# Notebook: antibody mutants against a DUF86 domain-containing protein

Target, a DUF86 domain-containing protein (possibly one domain of it): MKNQDIFLIDILDSLEKIEFYAEKGKDSFFQSSLIQDGIIRNLEIIGEATNRLDPSFHSLYPEIDWRGLISLRNILIHQYHRVDLNLIWSFVLKDIPELKEKIQVIHDKQRSSMH

Starting antibody Fv, VH and VL, each chain numbered sequentially: VH: DVQLQESGPSLVKPSQTLSLTCSVTGDLGILSSISWIRKFPGNRLEYMGYVHYSGGTYYNPSLKSRISITRDTSKNQYYLDLNSVTTEDTATYYCANLGKGYWGQGTLVTVSA VL: DIVLTQSPATLSVTPGNSVSLSCRASQSILRALHWYQQKSHESPRLLIKFASKSMSGIPSRFSGSGSGTDFTLSINSVETEDFGMYFCQQSYTALRTFGGGTKLEIK

This is the structural model for those sequences.
């Protein structure tokens, strides 16, 4: 398994955890610091894994907004006045399912290209 | 409650630039992208390219020398420019978010002298 | 470029009967195949993504199957509102491609 595949697996695992934590819905997310922290930590793991992928790997799969993922991580970690639970929930609701589908396809391609 | 709407001229002369706007209402999400697709007479669909929310792009190699897809983050608008058009560029043009299945209604652009 | 070949080009059916629409890819696209419906004067409507995942709000009579190169959209007990064009589209490569379409019409 290539080093890039390890980071893809990390991304997929964290996406699945986010979906699991979010399954009880918006009200549960806003009312539970445990759910919030679990989701936020896994978003950070996704950003870290994205940064560890080679720039050449990003170029191979332009269907992922890698720059957008990195930018969101920077907002969550580096701009305290910009941390917004509504923004995080919107990202979970609107972006996570599609991102998971795209990353899964890329991972399946990597496995299919083994000799 | 996401809606996409194409706008722009319905008639463009050969050699000019075709410029279209996709206006988006509602929340597509931060990692979303807008694609441009065209449907020729005879129902053939051609993927033209996309732009990510962050500004990254992909273009169909057959169009790469002529196409530009951009966005304005303050207006939630996405733009298609196709340079040096010919009558073969006559088509119905759509903007879409393919992952979520949102499409505009399409706008017919005719290229003729 | 990945070529998607849809067959038949036209499918005539009496409402209440079941039909299957075929999409064949020129190479394996794993499960990265999506089905659209487009009625006259309407935007394309995404029915099925990733070969078999139904979109929210799509009637259960629509289902998709297949992987690799051969894909099928099945419509169980066709209703009058189902008549129109059906397209397959692949997302295996950044250059998305579409099939030529199947017209479903009343017999």
């Amino acid at each position: 398994m290539k080093n890039q595949d390890i980071f893809l697996i990390d991304i997929l695992d964290s996406l699945e955890k986010i979906e699991f934590y979010a399954e009880k819905g918006k009200d549960s997310f806003f009312q539970s610091s445990l759910i919030q922290d679990g989701i936020i930590r896994n978003l950070e793991i996704i950003g870290e894994a994205t940064n560890r992928l080679d720039p050449s790997f990003h170029s191979l799969y332009p269907e992922i907004d890698w720059r957008g993922l990195i930018s969101l991580r920077n907002i969550l970690i580096h701009q305290y006045h910009r941390v917004d639970l509504n923004l995080i929930w919107s990202f979970v609701l609107k972006d996570i399912p599609e991102l998971k589908e795209k990353i899964q396809v890329i991972h399946d391609k990597q496995r299919s290209s083994m000799h | 409650d996401v809606q996409l709407q194409e706008s722009g001229p319905s008639l463009v002369k050969p050699s000019q630039t075709l410029s279209l706007t996709c206006s988006v209402t509602g929340d597509l999400g931060i990692l979303s992208s807008i694609s441009w697709i065209r449907k020729f007479p005879g129902n053939r669909l051609e993927y033209m390219g996309y732009v990510h929310y962050s500004g990254g792009t992909y273009y169909n190699p057959s169009l790469k020398s002529r196409i530009s897809i951009t966005r304005d983050t303050s207006k939630n608008q996405y733009y298609l420019d196709l340079n040096s058009v010919t009558t073969e560029d006559t088509a119905t043009y759509y903007c879409a978010n393919l992952g979520k299945g949102y499409w505009g209604q399409g706008t017919l652009v005719t290229v003729s002298a | 470029d990945i070529v998607l070949t849809q067959s038949p080009a036209t499918l005539s059916v009496t409402p209440g009967n079941s039909v299957s629409l075929s999409c064949r890819a020129s190479q394996s696209i794993l499960r990265a195949l999506h089905w659209y419906q487009q009625k006259s004067h309407e935007s394309p409507r995404l029915l099925i993504k990733f070969a078999s995942k139904s979109m929210s709000g799509i009637p259960s009579r629509f289902s998709g199957s297949g992987s690799g190169t051969d894909f099928t959209l099945s419509i169980n007990s066709v209703e009058t509102e189902d008549f129109g064009m059906y397209f397959c589209q692949q997302s295996y490569t950044a250059l998305r491609t579409f099939g030529g379409g199947t017209k479903l019409e009343i017999k």

The structures and binding outcomes below were all computed; none was measured.

## Heavy-chain CDR-H3 and CDR-H2

The first mutant carried heavy-chain p.Asn97His/p.Gly99Ala. Asn97 had no steady contact with the target, and Gly99 only grazed target Glu98. The mutant scored below the starting design, which stayed the current lead. Ala99 now packed against target Glu98 and His97 sat loosely near it, but heavy-chain Lys100 lost its salt bridge with that same glutamate, and heavy-chain Leu31 lost target Leu99. The lost charge pair probably outweighed the small packing gain.

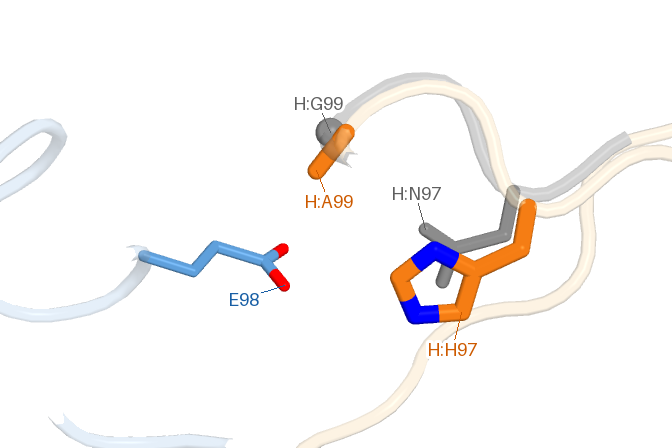
*Heavy-chain p.Gly99Ala and p.Asn97His near target Glu98; old side chains gray, new ones orange, target residues blue. Here and below, any dashes link polar atoms that lie close in one sampled model; the discussion ignores those that don't recur across predictions.*

The next mutant combined heavy-chain p.Leu28Val/p.His52Phe. Leu28 lay loosely near target Lys94 and Asp95; His52 hydrogen-bonded to the backbone of target Pro62 and packed on Glu63, Ile64 and Asp65. This pair outperformed the current lead in silico and replaced it. Phe52 kept the packing but not the hydrogen bond, and light-chain Leu30 gained contact with target Lys109. Several other contacts thinned, so the contacts do not fully explain the gain; Phe52's nonpolar ring may suit target Ile64.

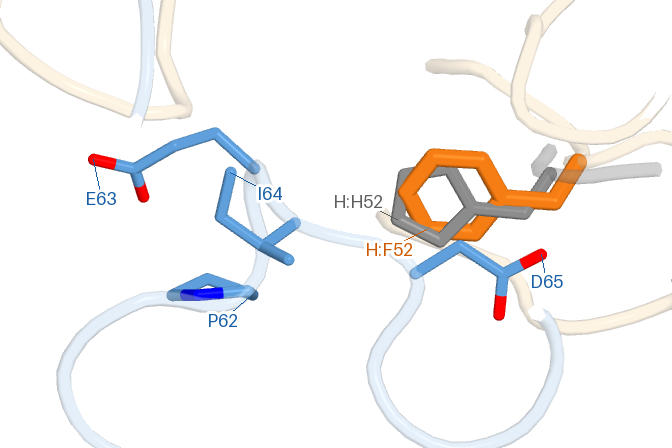
*Heavy-chain p.His52Phe with target Pro62, Glu63, Ile64 and Asp65.*

Three mutations followed: heavy-chain p.Ser54Tyr/p.Gly55Glu with light-chain p.Tyr92Arg. Ser54 hydrogen-bonded to target Asp65, Gly55 brushed target Arg67, and Tyr92 packed on target Lys109 while its backbone hydrogen-bonded there. Predicted affinity decreased sharply, and the current lead stood. The model offered no dependable placement for the mutant, so its contacts cannot be read. One possible factor is that Arg92 would have brought a second positive charge towards target Lys109.

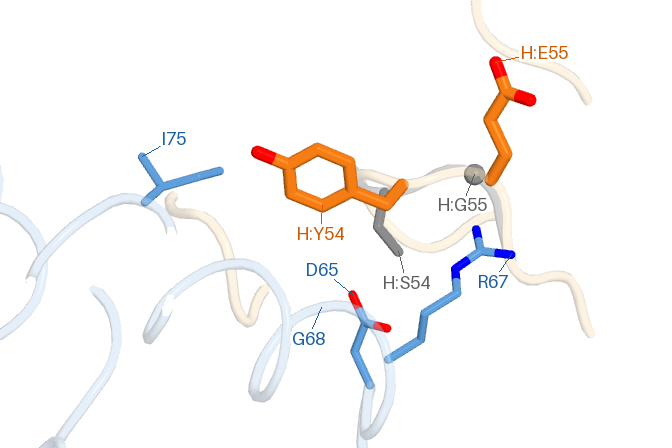
*Heavy-chain p.Ser54Tyr and p.Gly55Glu, laid onto the earlier design's pose, with target Asp65, Arg67, Gly68 and Ile75.*

## Light-chain loops and their heavy-chain neighbours

Light-chain p.Ala32Val/p.Thr93Val came next. Ala32 had no steady target contact, and Thr93 only skimmed target Lys109. The model rated this mutant more likely to bind than the current lead, and both mutations were carried forward. Val32 now packed on target Val105, while Val93 stayed as loosely placed as Thr93 had been. The new contact between two nonpolar side chains is a plausible source of the gain, though the mutations were not separated.

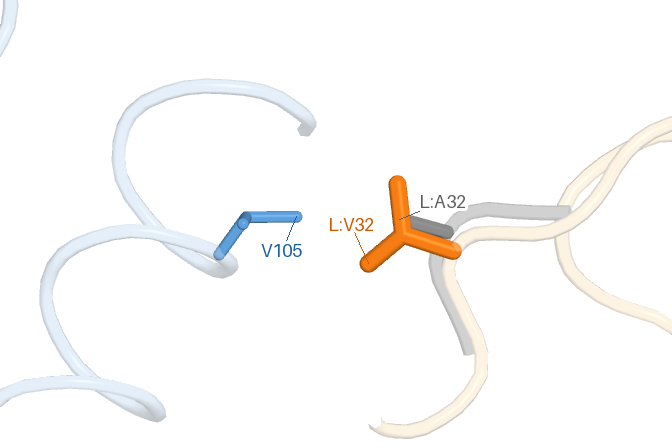
*Light-chain p.Ala32Val with target Val105.*

Another mutant joined heavy-chain p.Phe52Tyr/p.Ser54His to light-chain p.Val32Leu. Phe52 packed on target Glu63, Ile64 and Asp65, Ser54 hydrogen-bonded to target Asp65, and Val32 packed on target Val105. The mutant scored far below the current lead, which was kept. With no reliable modelled pose, neither the cause nor the responsible mutation could be identified.

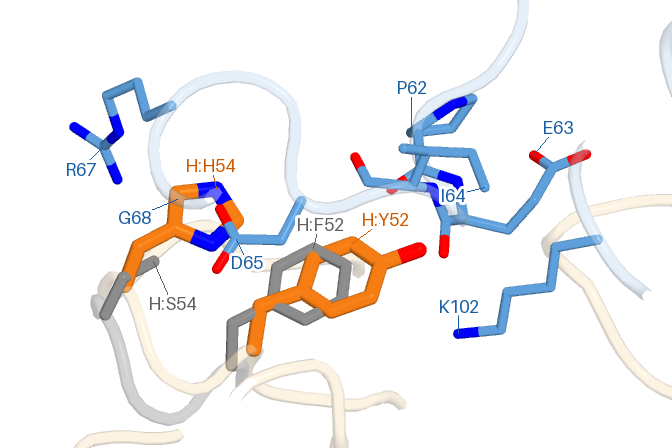
*Heavy-chain p.Phe52Tyr and p.Ser54His, laid onto the earlier design's pose, with target Pro62, Glu63, Ile64, Asp65, Arg67, Gly68 and Lys102.*

Light-chain p.Phe50Lys/p.Tyr92Gln changed two aromatic residues. Phe50 packed on target Glu101 and Val105; Tyr92 packed on target Lys109 and made its backbone hydrogen bond there. Together the mutations were predicted to impair binding severely, and the current lead remained. Lys50 formed a salt bridge with target Glu101 but gave up Val105. Gln92 kept only loose contacts, and light-chain Leu30 lost target Asp108. The added charge pair apparently did not repay the lost aromatic packing.

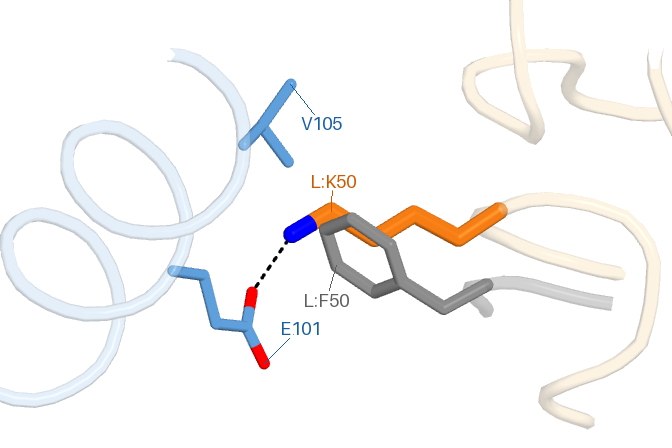
*Light-chain p.Phe50Lys with target Glu101 and Val105.*

The following mutant held heavy-chain p.Gly29Ser/p.Gly56Asp and light-chain p.Val93Ser. All three old residues made only slight contacts: Gly29 with target Lys94 and Asp95, Gly56 with target Arg67, Val93 with target Lys109. It underperformed the current lead in silico by a wide margin and was dropped. The prediction did not settle on a pose. Asp56 might have been expected to attract target Arg67, so the contacts leave this result unexplained.

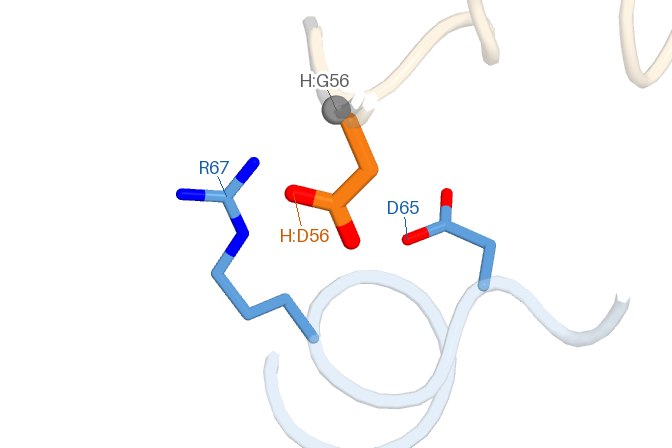
*Heavy-chain p.Gly56Asp, laid onto the earlier design's pose, with target Asp65 and Arg67.*

## Heavy-chain CDR-H1 and light-chain CDR-L1

Heavy-chain p.Ile30Val was paired with light-chain p.Leu30Phe. The heavy-chain Ile30 packed on target Phe91 and hydrogen-bonded through its backbone to target Asp95; the light-chain Leu30 packed on target Asp108 and Lys109. The mutant was less likely to bind, by the model, and the current lead was retained. Val30 kept both of its predecessor's contacts, whereas Phe30 kept Asp108 but lost Lys109. That loss may have contributed.

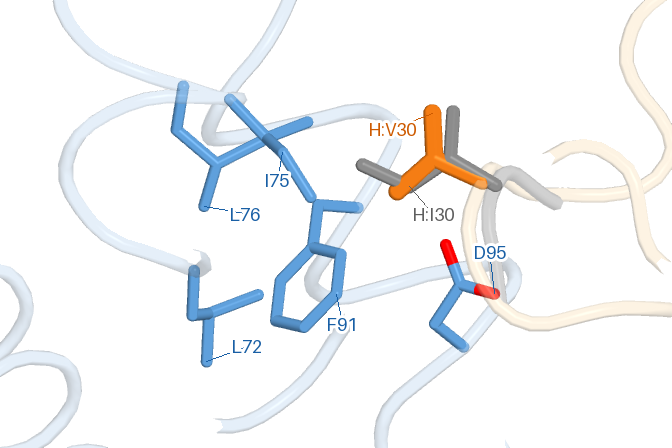
*Heavy-chain p.Ile30Val with target Leu72, Ile75, Leu76, Phe91 and Asp95.*

A triple mutant then brought together heavy-chain p.Asn97Asp and light-chain p.Arg31Asn/p.Ala94Pro. Asn97 was loosely near target Glu98, Arg31 had no steady target contact in the current lead, and Ala94 lightly touched target Pro62. Predicted affinity increased, and the triple mutant became the current lead. Pro94 now packed on target Pro62, a likely benefit of its larger nonpolar surface. Asn31 made no steady contact, and Asp97 sat near the like-charged Glu98, so the gain probably did not come from an attraction there.

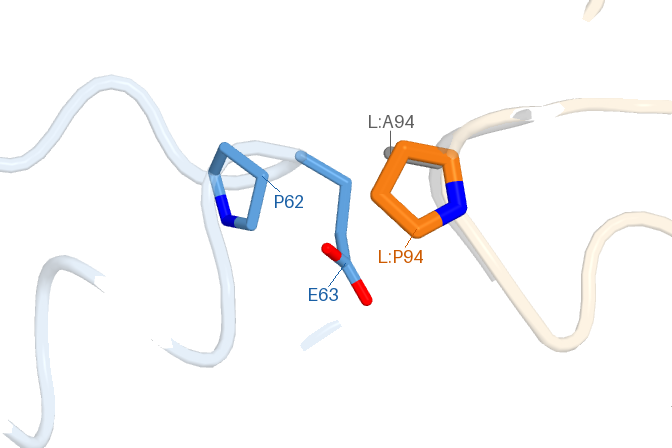
*Light-chain p.Ala94Pro with target Pro62 and Glu63.*

## Heavy-chain Lys100 and the CDR-H1 surface

Heavy-chain p.Lys100Ser was tested with light-chain p.Leu95Pro. Lys100 packed on target Lys94, hydrogen-bonded to its backbone and formed a salt bridge with target Glu98; Leu95 had no steady target contact. The pair scored far below the current lead, which did not change. Ser100 made no steady contact, being short and uncharged, and so could not replace the salt bridge. Heavy-chain Tyr58 gained packing on target Pro62, but light-chain Arg96 came close to the like-charged target Lys102.

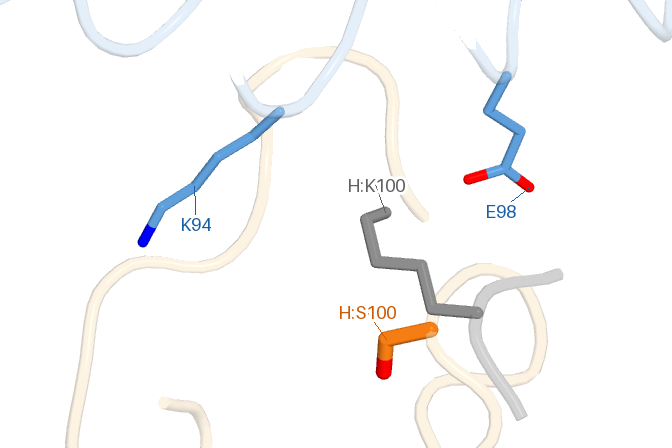
*Heavy-chain p.Lys100Ser with target Lys94 and Glu98.*

The same heavy-chain p.Lys100Ser returned with a different partner, light-chain p.Asn31Thr. Lys100 had the contacts just described, and Asn31 had none that were steady. Again the mutant was predicted to bind less well than the current lead, though the drop was smaller, and it was set aside. Neither new residue held a steady target contact. Losing the charge pair with target Glu98 is the likeliest reason.

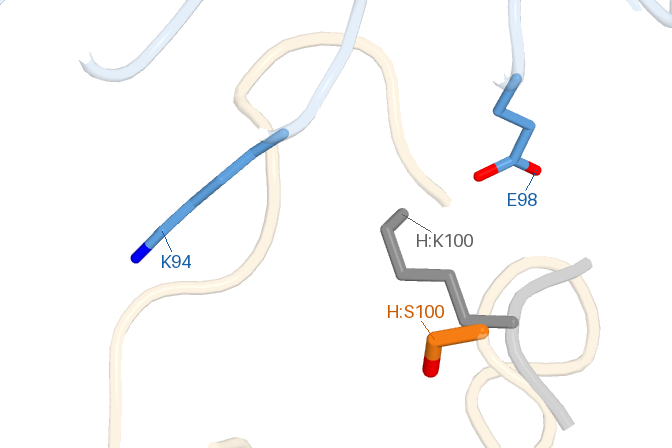
*Heavy-chain p.Lys100Ser, here alongside light-chain p.Asn31Thr, with target Lys94 and Glu98.*

Next came heavy-chain p.Ile30Asp/p.Phe52Trp with light-chain p.Tyr92Phe. Ile30 contacted target Phe91 and Asp95, Phe52 packed on target Glu63, Ile64 and Asp65, and Tyr92 contacted target Lys109. Binding was predicted to be strongly impaired, leaving the current lead in place. No pose could be trusted. Asp30 would have put a negative charge near target Asp95, which may have hurt, but the other two mutations cannot be cleared.

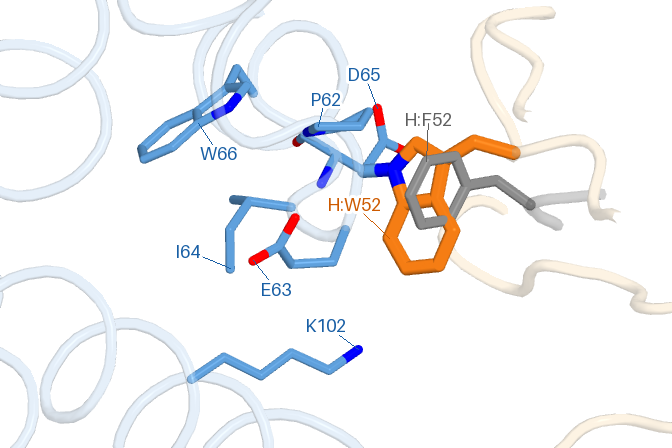
*Heavy-chain p.Phe52Trp with target Pro62, Glu63, Ile64, Asp65, Trp66 and Lys102.*

Heavy-chain p.Gly29Arg/p.Ile30Leu altered neighbouring positions. Gly29 barely met target Lys94 and Asp95, while Ile30 packed on target Phe91 and made its backbone hydrogen bond to Asp95. This mutant fell far short of the current lead in the predictions and was not adopted. Arg29 gained a salt bridge with target Asp95, as did heavy-chain Lys100. Leu30, however, moved its packing to target Leu72, and backbone hydrogen bonds from heavy-chain Asp27, Ile30 and Leu31 disappeared. The new charge pairs seemingly did not compensate.

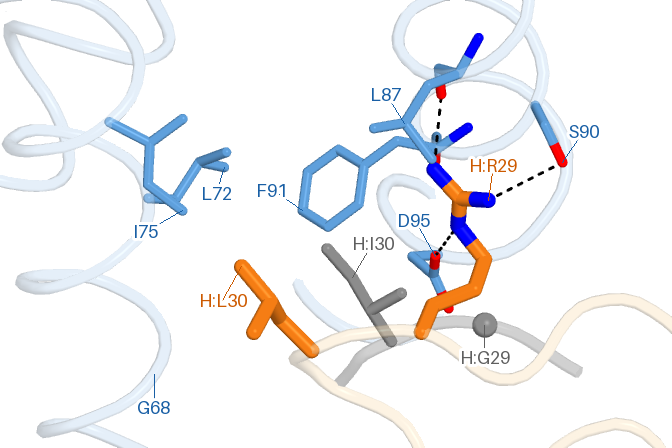
*Heavy-chain p.Ile30Leu and p.Gly29Arg with target Gly68, Leu72, Ile75, Leu87, Ser90, Phe91 and Asp95.*

Heavy-chain p.Asp27Glu was combined with light-chain p.Leu30Val. Asp27 hydrogen-bonded through its backbone to target Lys94, and Leu30 packed on target Asp108 and Lys109. The combination scored below the current lead, which carried on unchanged. Glu27 kept the hydrogen bond and added packing on Lys94, but Val30 lost steady contact with the target. The shorter side chain is therefore the likelier weakness.

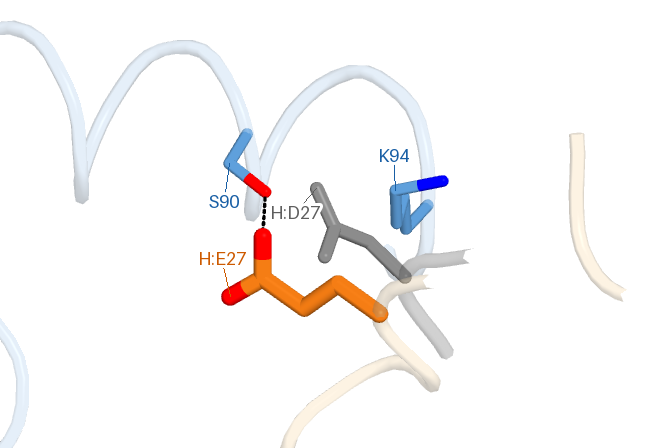
*Heavy-chain p.Asp27Glu with target Ser90 and Lys94.*

## Heavy-chain Leu31 and Phe52, with the light-chain edge

Heavy-chain p.Leu31Arg/p.Phe52Arg changed two large nonpolar residues. Leu31 packed on target Asp65, Gly68, Leu69, Phe91 and Asp95, with a backbone hydrogen bond to Asp95; Phe52 packed on target Glu63, Ile64 and Asp65. By the model, the mutant was much less likely to bind, and the current lead held. The pose was not credible. Placing a charge near target Leu69 and Phe91 probably suited that nonpolar surface poorly, despite the acids nearby.

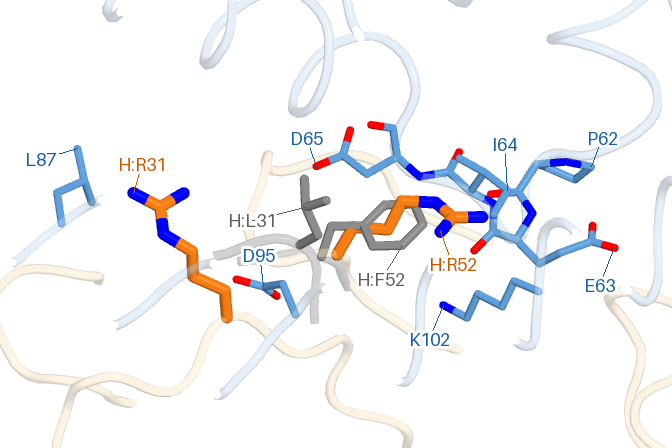
*Heavy-chain p.Leu31Arg and p.Phe52Arg, laid onto the earlier design's pose, with target Pro62, Glu63, Ile64, Asp65, Leu87, Asp95 and Lys102.*

Heavy-chain p.Ile30Val was tried again, now with light-chain p.Pro94Val. Ile30 contacted target Phe91 and Asp95; Pro94 packed on target Pro62. The predictions put this mutant level with the current lead, which was kept. Both valines preserved the listed contacts, consistent with one modest nonpolar side chain standing in for another.

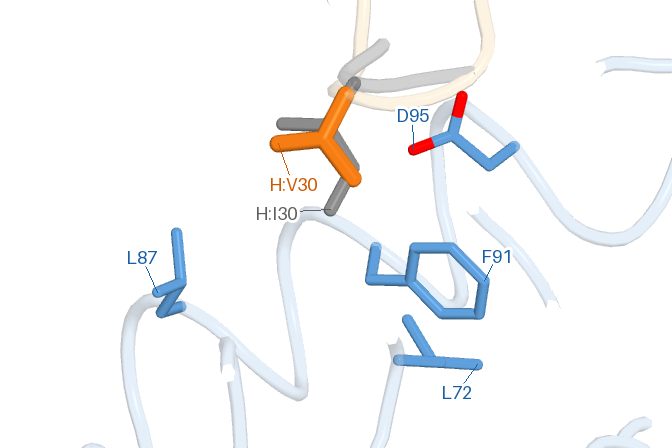
*Heavy-chain p.Ile30Val with target Leu72, Leu87, Phe91 and Asp95.*

Heavy-chain p.Leu31Pro/p.Phe52Tyr was joined by light-chain p.Val93Met. Leu31 and Phe52 had the broad packing already described, and Val93 lay loosely by target Lys109. Predicted affinity fell steeply, and the current lead survived. Once more the pose was unreliable. Proline's restricted backbone may have disturbed the hydrogen bond to target Asp95, but the three effects cannot be separated.

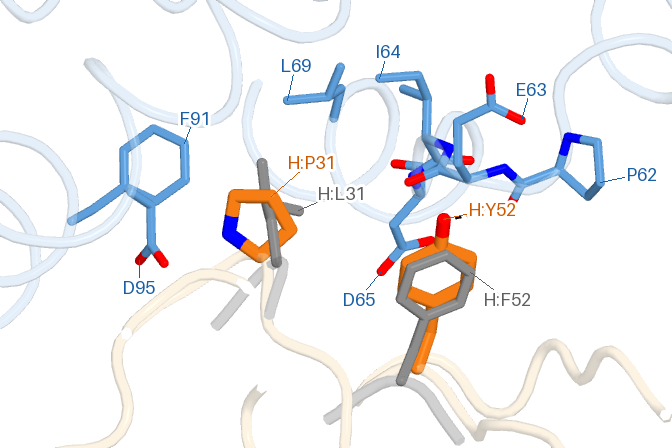
*Heavy-chain p.Phe52Tyr and p.Leu31Pro with target Pro62, Glu63, Ile64, Asp65, Leu69, Phe91 and Asp95.*

Heavy-chain p.Tyr50Gly was paired with light-chain p.Phe50Arg. Tyr50 hydrogen-bonded to the backbone of target Pro62, and Phe50 packed on target Glu101 and Val105. The mutant underperformed the current lead in silico and was not carried forward. Gly50 made no steady contact. Arg50 gained a salt bridge with target Glu101 but lost Val105, while heavy-chain Ser54 gained a backbone hydrogen bond to target Arg67. These gains apparently did not cover the losses.

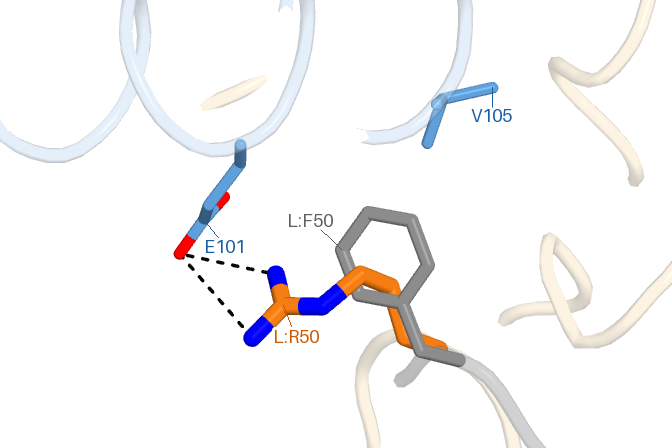
*Light-chain p.Phe50Arg with target Glu101 and Val105.*

## The final design and what this target wants

The best design was the triple mutant with heavy-chain Asp97 and light-chain Asn31 and Pro94, built on the earlier heavy-chain Val28 and Phe52 and light-chain Val32 and Val93. It was predicted to bind far better than the starting antibody.

Final design, VH and VL: VH: DVQLQESGPSLVKPSQTLSLTCSVTGDVGILSSISWIRKFPGNRLEYMGYVFYSGGTYYNPSLKSRISITRDTSKNQYYLDLNSVTTEDTATYYCADLGKGYWGQGTLVTVSA VL: DIVLTQSPATLSVTPGNSVSLSCRASQSILNVLHWYQQKSHESPRLLIKFASKSMSGIPSRFSGSGSGTDFTLSINSVETEDFGMYFCQQSYVPLRTFGGGTKLEIK

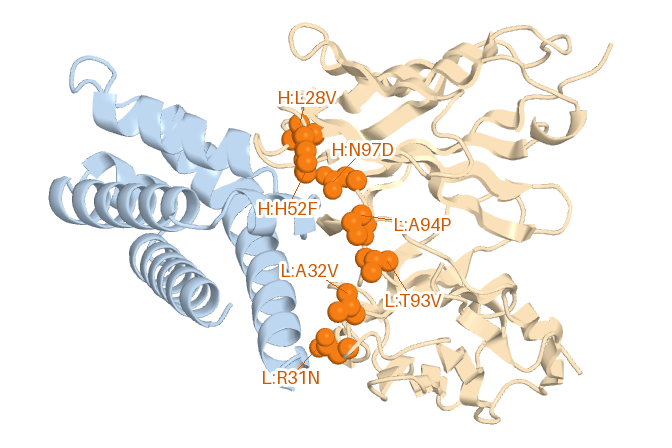
*The whole final complex, target pale blue and binder pale orange, with side chains that differ from the start as orange spheres.*

The predictions favor a nonpolar heavy-chain centre: Leu31 against target Leu69 and Phe91, and Ile or Val at position 30. Phe52 is favored beside target Ile64; Tyr, Trp and Arg there all appeared in much weaker mutants, though never alone. Lys100 has the clearest support: both serine mutants scored lower, and their partner mutations changed residues without steady contacts. A positive charge facing target Glu98 is worth keeping.

On the light chain, the predictions favor Phe50 against target Val105, since Lys and Arg gained a salt bridge with Glu101 yet came in weaker mutants. They also favor Tyr92 and Leu30 near target Lys109, Val32 against Val105, and Pro or Val at 94 against Pro62. Heavy-chain Tyr50 and Ser54 appear useful for their hydrogen bonds.

What to avoid, with the doubt that combined mutations leave, is charge in the nonpolar centre, trading aromatic packing for a single salt bridge, and replacing heavy-chain glycines 29, 55 and 56.